# Reshaping a minibinder, swap by swap

The target is a DUF1176 domain-containing protein from Pseudomonas.

Target sequence: MVDARWNWLPLMLLPALTLAAPEPEPVLKQFKEWVVGCDNTLRCTAVSRSVDQGAGLELVREAGAEGATALTLFTDASVDLGARLLVDGGPAPTGFRPGSQGQMRYHAKGDVAVRLLRQLRNGQTLTLDTTNGQHPVSLQGLSASLLFIDSLQGRIGHPSAFVNPGTRPDSQLPPAPPTPMLAPFTPSPGLSDAEQQAIADAVIAITRLEWSEPEHDNWQAEAEVSPLDATHVLVGLRYGCGTQGCMYSYYRALRTAPYQPTALHISVPKHDVLGGEMYGFFKFDPARGELTQLQPGGRYCGANATWRYDGAVMQLKAFSRMSWCDSVDTAHWPQIWRTEG

Starting minibinder: DKLKRLKKIDSPAFEALVKDIENYFPDATGLDVELESEEKISDDHYIYKGKVPLGKETFDLIIDEKRDGNKKNIYVVLRDEDGNKVIDMEADFE

The predicted pose of the binder on its target:
């Protein structure tokens, strides 16, 4: 029996994982009219461009032998009881079922979703044909997207592969990488307005040279002071605001003098899919210990990140990204990082 | 019978590579390949280029084969029409 070349890839990775295993690298790719994002567990989302189209198609596939597959045809159009699906002007393959919501959504799961995708990739356009008009979904790039997912999940040569399925049992598929577990956060007592103001004034003064550029001596920071634990607070300094957001600097400080602010590390891996600037709209939830960022990139594009405080740093909890503008609404941006906890 | 679609170049080196792939990874070559060129860099280094038709698209294939004694390294890249990598794999053989 010839071992698949995939066996060499896991073997090459195992030594690096035994001492200080790197996090799996998420990916985000565009293939014509489709965007594919795969997260740190190799759960992949592929979505068609839908902005100004009235409809879009989204698939999600989990890695591993038991990985689920889901396919959703979504629309922002009104309900139409007479709607039908067409591929290139002819009848679409059957298997979509209507959702339970008031908006028109069709879905398929499991083997039905896989069959539908295998059939759809041979077409150019899927059309939702309603009494209020036709809503096209481009299938250009679907084959590349499906093959990319097959390759990343190790499915080439197995019955579950989307493209050119083989005969090697799915029980031999590589398992999904584990989902990281985040440490829980315990809320701590709040601060009075006077305490918050004293901390804010001190931290702004102490840290000014770290966030204020010489050419911007007139930048004024607005501070938000939040409890982190019994002895420390989070101080968020917001400054340099424009139409698409503000610059932010985050400090961990003592609740009492001399405050001793230190820059708080916010885990943002330097990678083209997870990288981001401390710019945009940030919000901290002291009940959950969670910091969120929305970084607009233009019309229907940008990034959405969440971190949780672990007692020392902000650990990445969730991240979704759309690098190509006018693609899909924020609800359909591929998630490329996820955790438990 | 996916390897019979590897067409039209009389290349003993590529035929040997195909047999090695079939012996070690019988399902890994499930794509139809239209081989366009073979470049011998050295006795131990070949580059193969071809096309892979799939659905309504045609993809560009590069296979980079390097030999070191009895060992062989194969690097495979498949790109869409816009140059985006769809497959990017490396394997070592005995």
């Amino acid at each position: 029996m010839v071992d698949a070349r995939w066996n060499w890839l896991p073997l090459m990775l195992l030594p690096a994982l035994t001492l200080a295993a790197p996090e799996p690298e998420p990916v985000l790719k565009q293939f014509k009219e489709w965007v594919v994002g795969c997260d740190n567990t190799l759960r992949c989302t592929a979505v068609s461009r839908s902005v100004d189209q009235g409809a879009g198609l989204e698939l999600v596939r989990e890695a591993g032998a038991e990985g689920a597959t889901a396919l959703t045809l979504f629309t922002d159009a009104s309900v139409d009881l007479g709607a039908r699906l067409l591929v290139d002007g002819g009848p679409a393959p059957t298997g979509f079922r209507p959702g339970s919501q008031g908006q028109m959504r069709y879905h398929a799961k499991g083997d039905v979703a896989v069959r539908l995708l295998r059939q759809l990739r041979n077409g150019q356009t899927l059309t939702l044909d309603t009494t209020n008009g036709q809503h096209p979904v481009s299938l250009q790039g679907l084959s590349a997207s499906l093959l990319f997912i097959d390759s990343l999940q190790g499915r080439i040569g197995h019955p579950s592969a989307f493209v050119n399925p083989g005969t090697r049992p799915d029980s031999q598929l590589p398992p999904a990488p584990p989902t990281p577990m985040l440490a829980p956060f315990t809320p701590s007592p709040g601060l009075s307005d006077a305490e918050q103001q004293a901390i804010a004034d001190a931290v702004i003064a102490i840290t000014r040279l770290e966030w204020s550029e010489p050419e911007h001596d007139n930048w004024q920071a607005e501070a938000e002071v939040s409890p982190l634990d019994a002895t420390h607070v989070l101080v968020g300094l917001r400054y340099g605001c424009g139409t698409q957001g503000c610059m932010y600097s985050y400090y961990r400080a003592l609740r009492t003098a001399p405050y001793q602010p230190t820059a708080l590390h916010i885990s943002v891996p330097k990678h083209d899919v997870l990288g981001g600037e401390m710019y945009g709209f940030f919000k901290f939830d002291p009940a959950r210990g969670e910091l969120t960022q929305l970084q607009p990139g233009g019309r229907y594009c940008g990034a959405n990140a969440t971190w949780r405080y672990d007692g020392a740093v902000m650990q990445l909890k969730a991240f979704s990204r759309m690098s190509w503008c006018d693609s899909v609404d924020t609800a359909h941006w591929p998630q490329i990082w996820r955790t438990e906890g | 019978d996916k390897l019979k679609r590897l067409k039209k170049i009389d290349s003993p080196a590529f035929e040997a590579l195909v047999k090695d792939i079939e012996n070690y990874f019988p399902d890994a070559t499930g794509l139809d390949v239209e081989l366009e060129s073979e470049e011998k860099i050295s006795d131990d280094h070949y580059i193969y280029k071809g096309k892979v038709p799939l659905g309504k698209e045609t993809f560009d294939l590069i296979i980079d084969e390097k030999r070191d004694g009895n060992k062989k390294n194969i690097y495979v890249v498949l790109r869409d029409e816009d140059g985006n990598k769809v497959i990017d794999m490396e394997a070592d053989f005995e």

All structures and binding effects here are computed, and none has been tested experimentally.

## Candidate 1

What happens when the binder swaps tyrosine 24 to valine, isoleucine 87 to glutamine and alanine 91 to glutamate?

Result: The modelled interaction gets much weaker. In the parent, the best design so far, binder Ile87 rests against target Leu147, while the other two contribute little contact. Polar glutamine may suit that greasy neighbour poorly, but the candidate cannot be placed reliably.

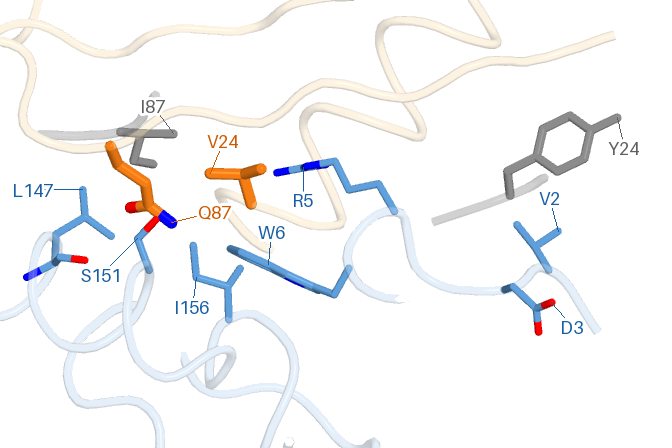
Isoleucine 87 to glutamine and tyrosine 24 to valine, overlaid on the parent's pose near target Leu147 and Val2, with old side chains gray, new ones orange and target residues blue. Here and below, any dashes link polar atoms that lie close in one sampled model; some don't hold up in repeat predictions, and the text doesn't count them.

## Candidate 2

What about phenylalanine 25 to leucine, glutamate 81 to arginine and isoleucine 87 to phenylalanine?

Result: These swaps are predicted to be very damaging. No dependable pose emerges. Binder Glu81 forms a salt bridge with target Lys32 in the parent, so arginine could replace attraction with repulsion.

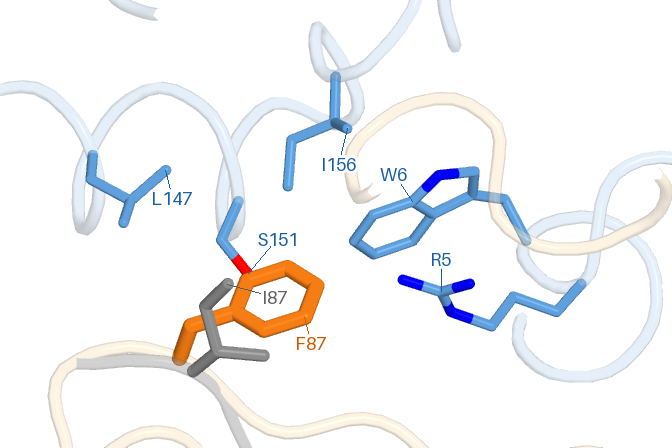
Isoleucine 87 to phenylalanine, overlaid near target Leu147 and Ile156.

## Candidate 3

How do lysine 2 to arginine, leucine 31 to valine and asparagine 84 to glutamine fare?

Result: They are predicted to be tolerated, with no real gain, so the parent stays. Binder Gln84 still leans on target Phe31 but loses asparagine's hydrogen bond to the target's Gln30 backbone. As the pose shifts, binder Gly30 releases target Asn164, while binder Glu57 bonds to the target's Ala144 backbone, perhaps compensating.

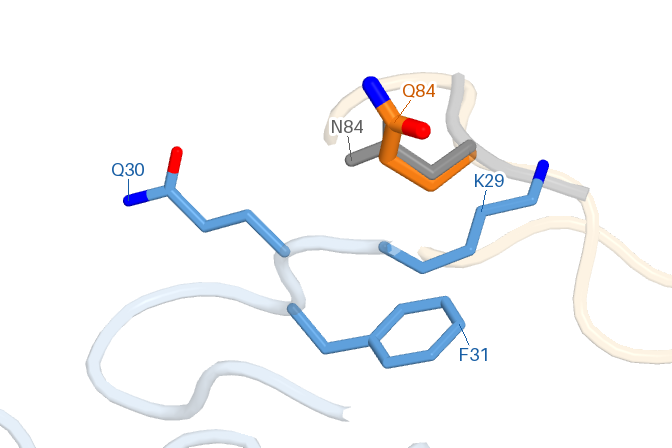
Asparagine 84 to glutamine beside target Gln30 and Phe31.

## Candidate 4

What follows from lysine 2 to glutamate, lysine 56 to arginine and isoleucine 87 to phenylalanine?

Result: The candidate underperforms in silico. The parent's loop residue Lys56 lies against target Asn122 and Gln124. Bulkier groups there or beside target Leu147 may fit poorly, though the new placement is uncertain.

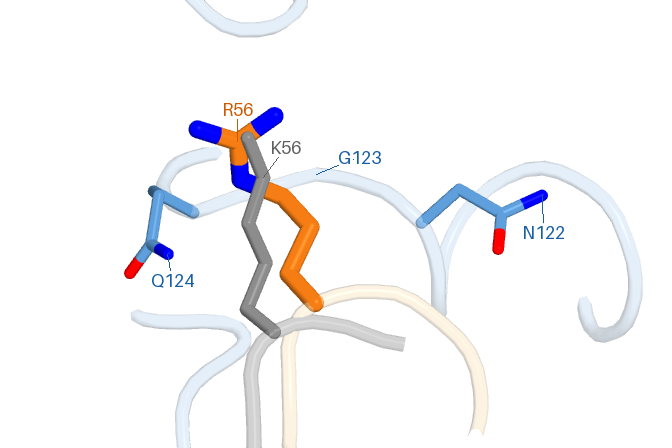
Lysine 56 to arginine beside target Asn122, Gly123 and Gln124.

## Candidate 5

And lysine 2 to glutamine, glutamate 57 to phenylalanine and isoleucine 87 to leucine?

Result: By the model, binding becomes far less likely. The parent's strand residue Glu57 sits against target Lys32, where an acid plausibly suits better than an aromatic ring. With no trustworthy pose, the reshaped binder position 87 is equally suspect.

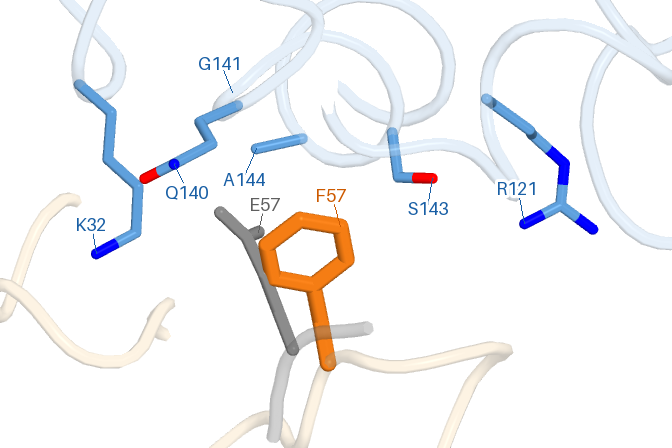
Glutamate 57 to phenylalanine, overlaid near target Lys32 and Ala144.

## Candidate 6

What do glycine 55 to alanine, aspartate 80 to glutamate and isoleucine 87 to valine do?

Result: They are expected to hurt greatly. The parent's loop residues Gly55 and Asp80 only graze the target. Shorter valine might reach target Leu147 less well, but no clear pose confirms this.

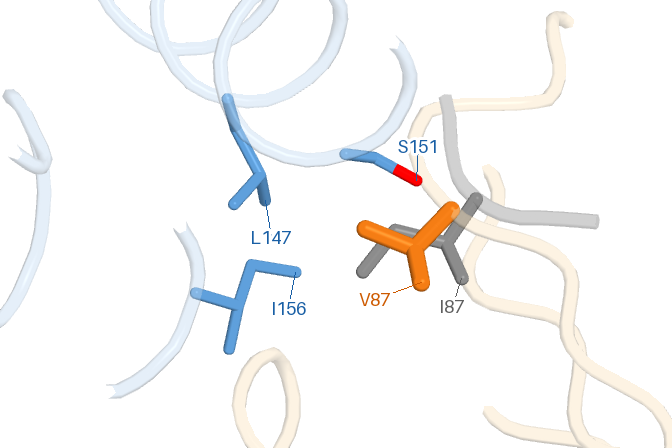
Isoleucine 87 to valine, overlaid near target Leu147 and Ser151.

## Candidate 7

How about asparagine 23 to histidine, phenylalanine 25 to leucine and aspartate 82 to asparagine?

Result: The modelled interaction weakens. These binder positions have at most glancing contacts in the parent, and the new pose is unresolved, so contacts do not explain the loss.

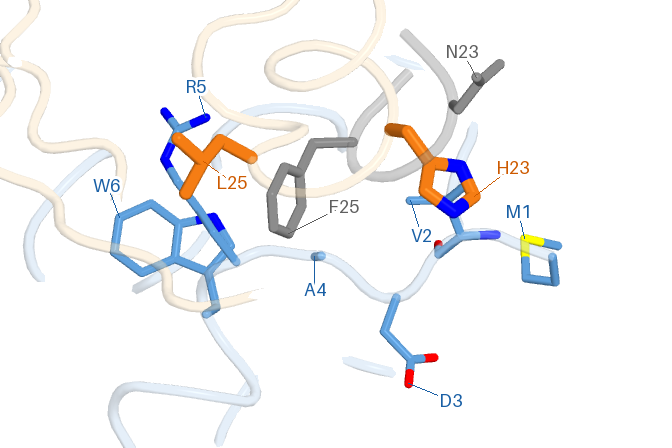
Phenylalanine 25 to leucine and asparagine 23 to histidine, overlaid near target Asp3 and Trp6.

## Candidate 8

Where do asparagine 23 to glutamine, glutamate 81 to leucine and isoleucine 87 to valine lead?

Result: This combination is predicted to be damaging. Its placement is unclear, but leucine cannot keep the salt bridge to target Lys32, and valine offers target Leu147 less surface. Either could contribute.

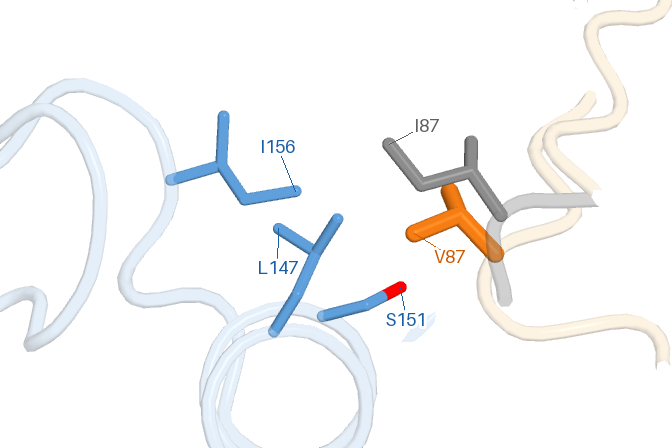
Isoleucine 87 to valine beside target Leu147, Ser151 and Ile156.

## Candidate 9

What does aspartate 27 to glycine do alone?

Result: It outperforms in silico, and this candidate becomes the parent. Binder Asp27 skims target Ile156 and Thr167; after a pose shift, Gly27 skims target Gly157 and Asn164. Such light contacts explain little. Glycine's flexibility, or the removal of a charge, may let the loop settle.

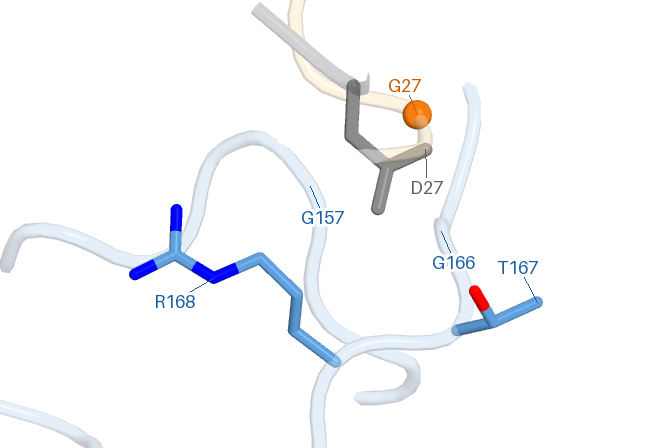
Aspartate 27 to glycine near target Gly157 and Thr167.

## Candidate 10

What comes of leucine 78 to phenylalanine, valine 86 to isoleucine and alanine 91 to tyrosine?

Result: Predicted binding falls sharply. The parent's strand residue Val86 nestles among target Phe31, Ala144, Leu147 and Phe148. All three swaps add bulk, and this hydrophobic pocket may lack room, though the model finds no convincing arrangement to inspect.

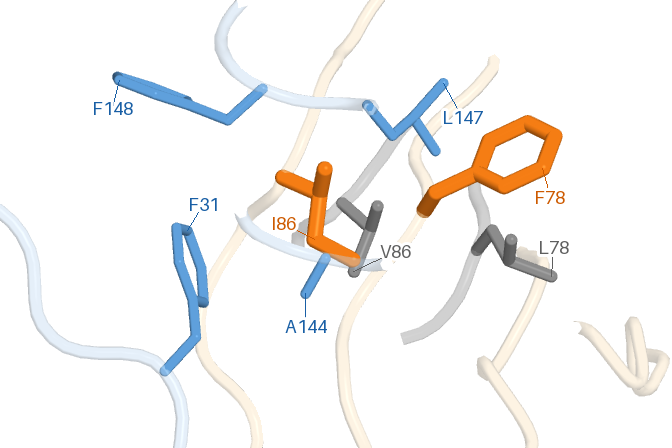
Valine 86 to isoleucine and leucine 78 to phenylalanine near target Phe31, Leu147 and Phe148.

## Candidate 11

How does leucine 54 to aspartate fare alone?

Result: It is expected to hurt. Binder Leu54, on a strand, presses against target Val163. Aspartate instead makes a salt bridge with target Arg121 and a hydrogen bond with target Ser143. The binder shifts: Phe59 gains packing against target Leu147, Ile87 loses it, and Gly30 loses its bond to target Asn164. The new polar links apparently cannot repay those losses.

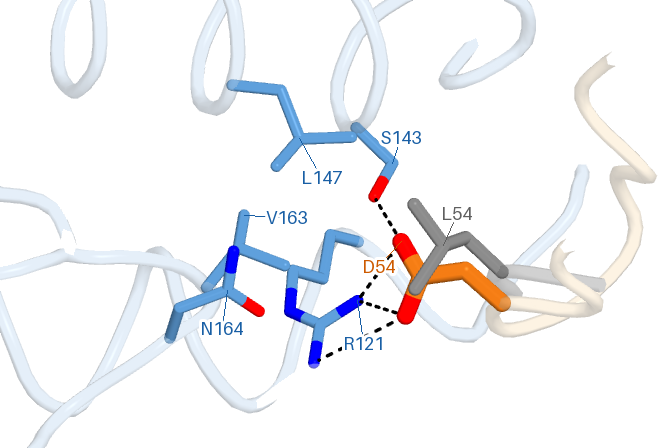
Leucine 54 to aspartate among target Arg121, Ser143 and Val163.

## Candidate 12

What about tyrosine 24 to phenylalanine, leucine 54 to serine and lysine 85 to histidine?

Result: The candidate is less likely to bind, by the model. Binder Ser54 trades packing against target Val163 for a hydrogen bond to target Arg121, while contacts at the other swapped positions are unchanged. This again suggests that position 54 needs a hydrophobic side chain.

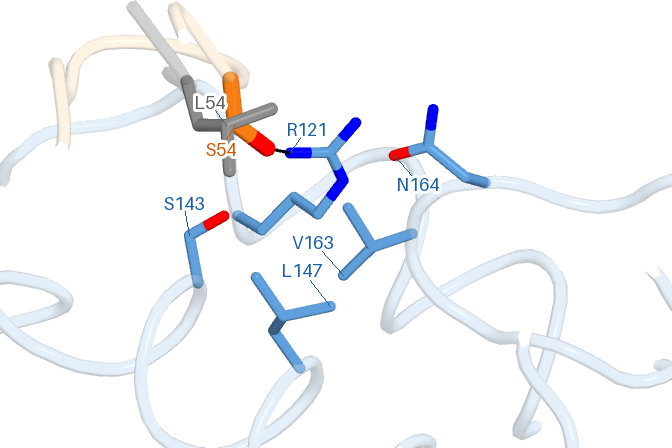
Leucine 54 to serine near target Arg121 and Val163.

## Candidate 13

What is the effect of glutamate 57 to methionine?

Result: This single swap is predicted to be severely damaging. The parent's contact with target Lys32 gives way to an unsettled pose. Methionine is similarly long but uncharged, so charge probably matters here, consistent with candidate 5.

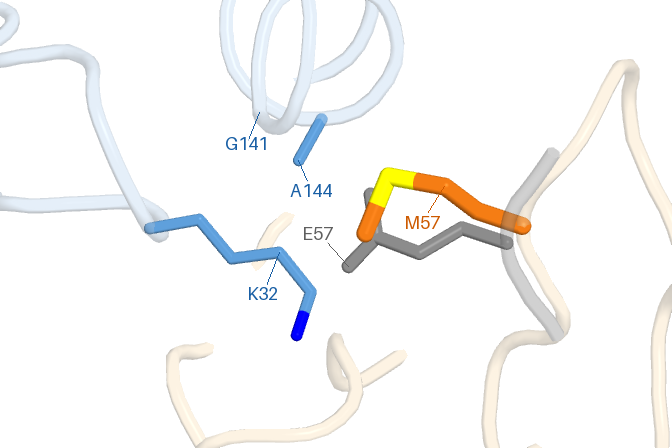
Glutamate 57 to methionine, overlaid near target Lys32.

## Candidate 14

And leucine 78 to phenylalanine, aspartate 80 to serine and valine 86 to arginine?

Result: The trio underperforms badly in silico. No reliable pose remains. Arginine would bring a long, charged chain into the greasy pocket around binder Val86, a plausible but unisolated cause.

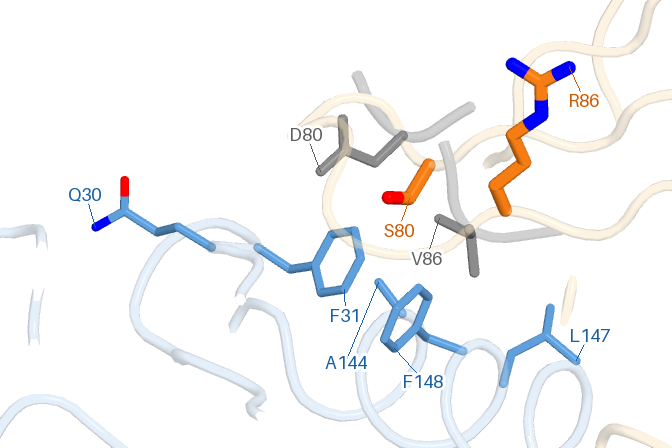
Valine 86 to arginine and aspartate 80 to serine, overlaid near target Phe31 and Phe148.

## Candidate 15

What happens with phenylalanine 25 to leucine, alanine 28 to aspartate and leucine 31 to glutamine?

Result: The modelled interaction becomes far weaker. In the parent, these loop residues brush target Trp6, Ile156, Val163 and Asn164. Added polarity may suit those mostly hydrophobic neighbours poorly, although the new contacts are uncertain.

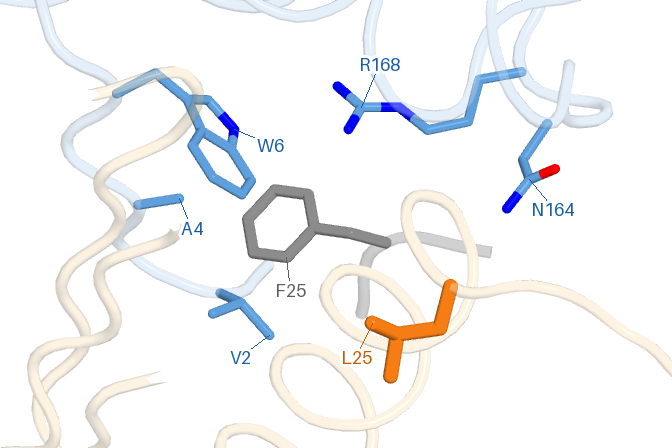
Phenylalanine 25 to leucine, overlaid near target Trp6 and Asn164.

## Candidate 16

What if leucine 3, phenylalanine 25 and leucine 35 all change to methionine?

Result: The swaps are expected to help, and all carry forward. Where binder Phe25 grazes target Trp6, flexible Met25 settles against target Ile156. The pose shifts, and binder Lys56 gains contact with target Gly123. Binder Met3 and Met35 make no lasting target contact, but their share cannot be separated.

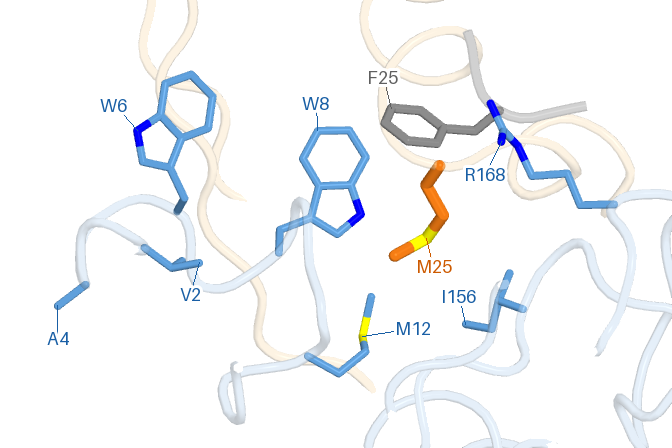
Phenylalanine 25 to methionine near target Trp6 and Ile156.

## Candidate 17

How do tyrosine 24 to asparagine, glycine 30 to proline and glutamate 65 to tyrosine fare?

Result: The modelled interaction gets stronger, and all three are kept. Binder position 24 exchanges packing against target Trp6 for a light touch on target Arg168. In the shifted pose, binder Pro30 makes a backbone hydrogen bond to target Asn164, which the parent's Gly30 only brushes. Binder position 65 still has no steady contact. Proline may stiffen the loop usefully, but no candidate tests it alone.

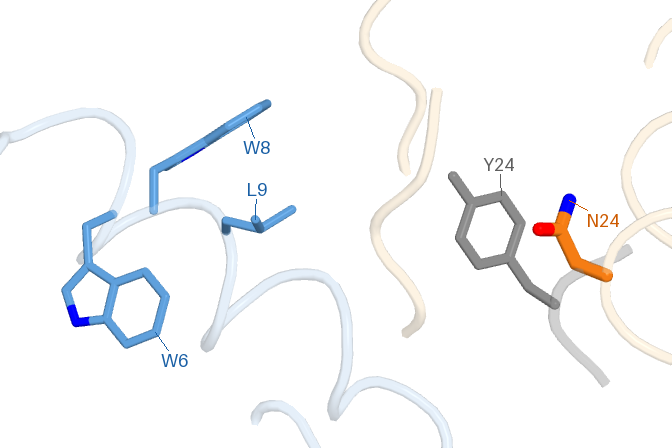
Tyrosine 24 to asparagine near target Trp6, Trp8 and Leu9.

## What this target wants

Candidate 17, which inherits the swaps of candidates 9 and 16, is the best design and far outperforms the start in silico.

Final sequence: DKMKRLKKIDSPAFEALVKDIENNMPGATPLDVEMESEEKISDDHYIYKGKVPLGKETFDLIIDYKRDGNKKNIYVVLRDEDGNKVIDMEADFE

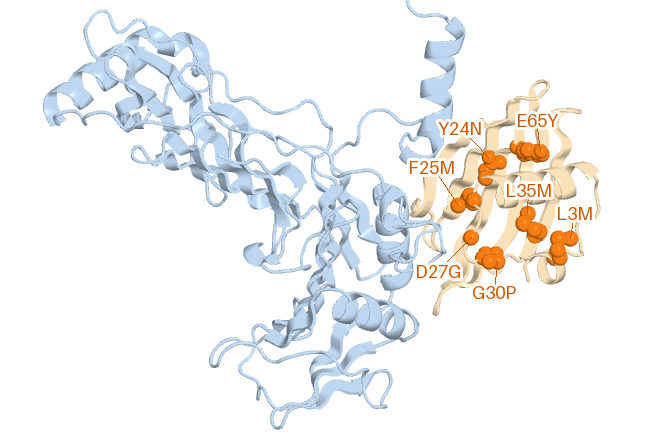
The final complex, with the target pale blue, the binder pale orange and side chains that differ from the start as orange spheres.

The predictions favor a hydrophobic centre on the binder: compact Val86 in the pocket by target Phe31 and Phe148, Ile87 against target Leu147, Phe59 against target Ala144 and Leu54 against target Val163. Around it, they favor acidic binder Glu57 and Glu81 beside target Lys32, Asn84 bonding to the target's Gln30 backbone, and Lys56 along target Gly123 and Gln124.

The binder's loop appears to work largely through shape. In the confidently modelled final interface, Gly27, Thr29 and Pro30 hydrogen-bond to target Thr167, Pro165 and Asn164, respectively.

The predictions argue most directly against making binder position 54 polar or removing the charge at 57. Every candidate that alters binder Glu81, Val86 or Ile87 also underperforms in silico, though always alongside other swaps.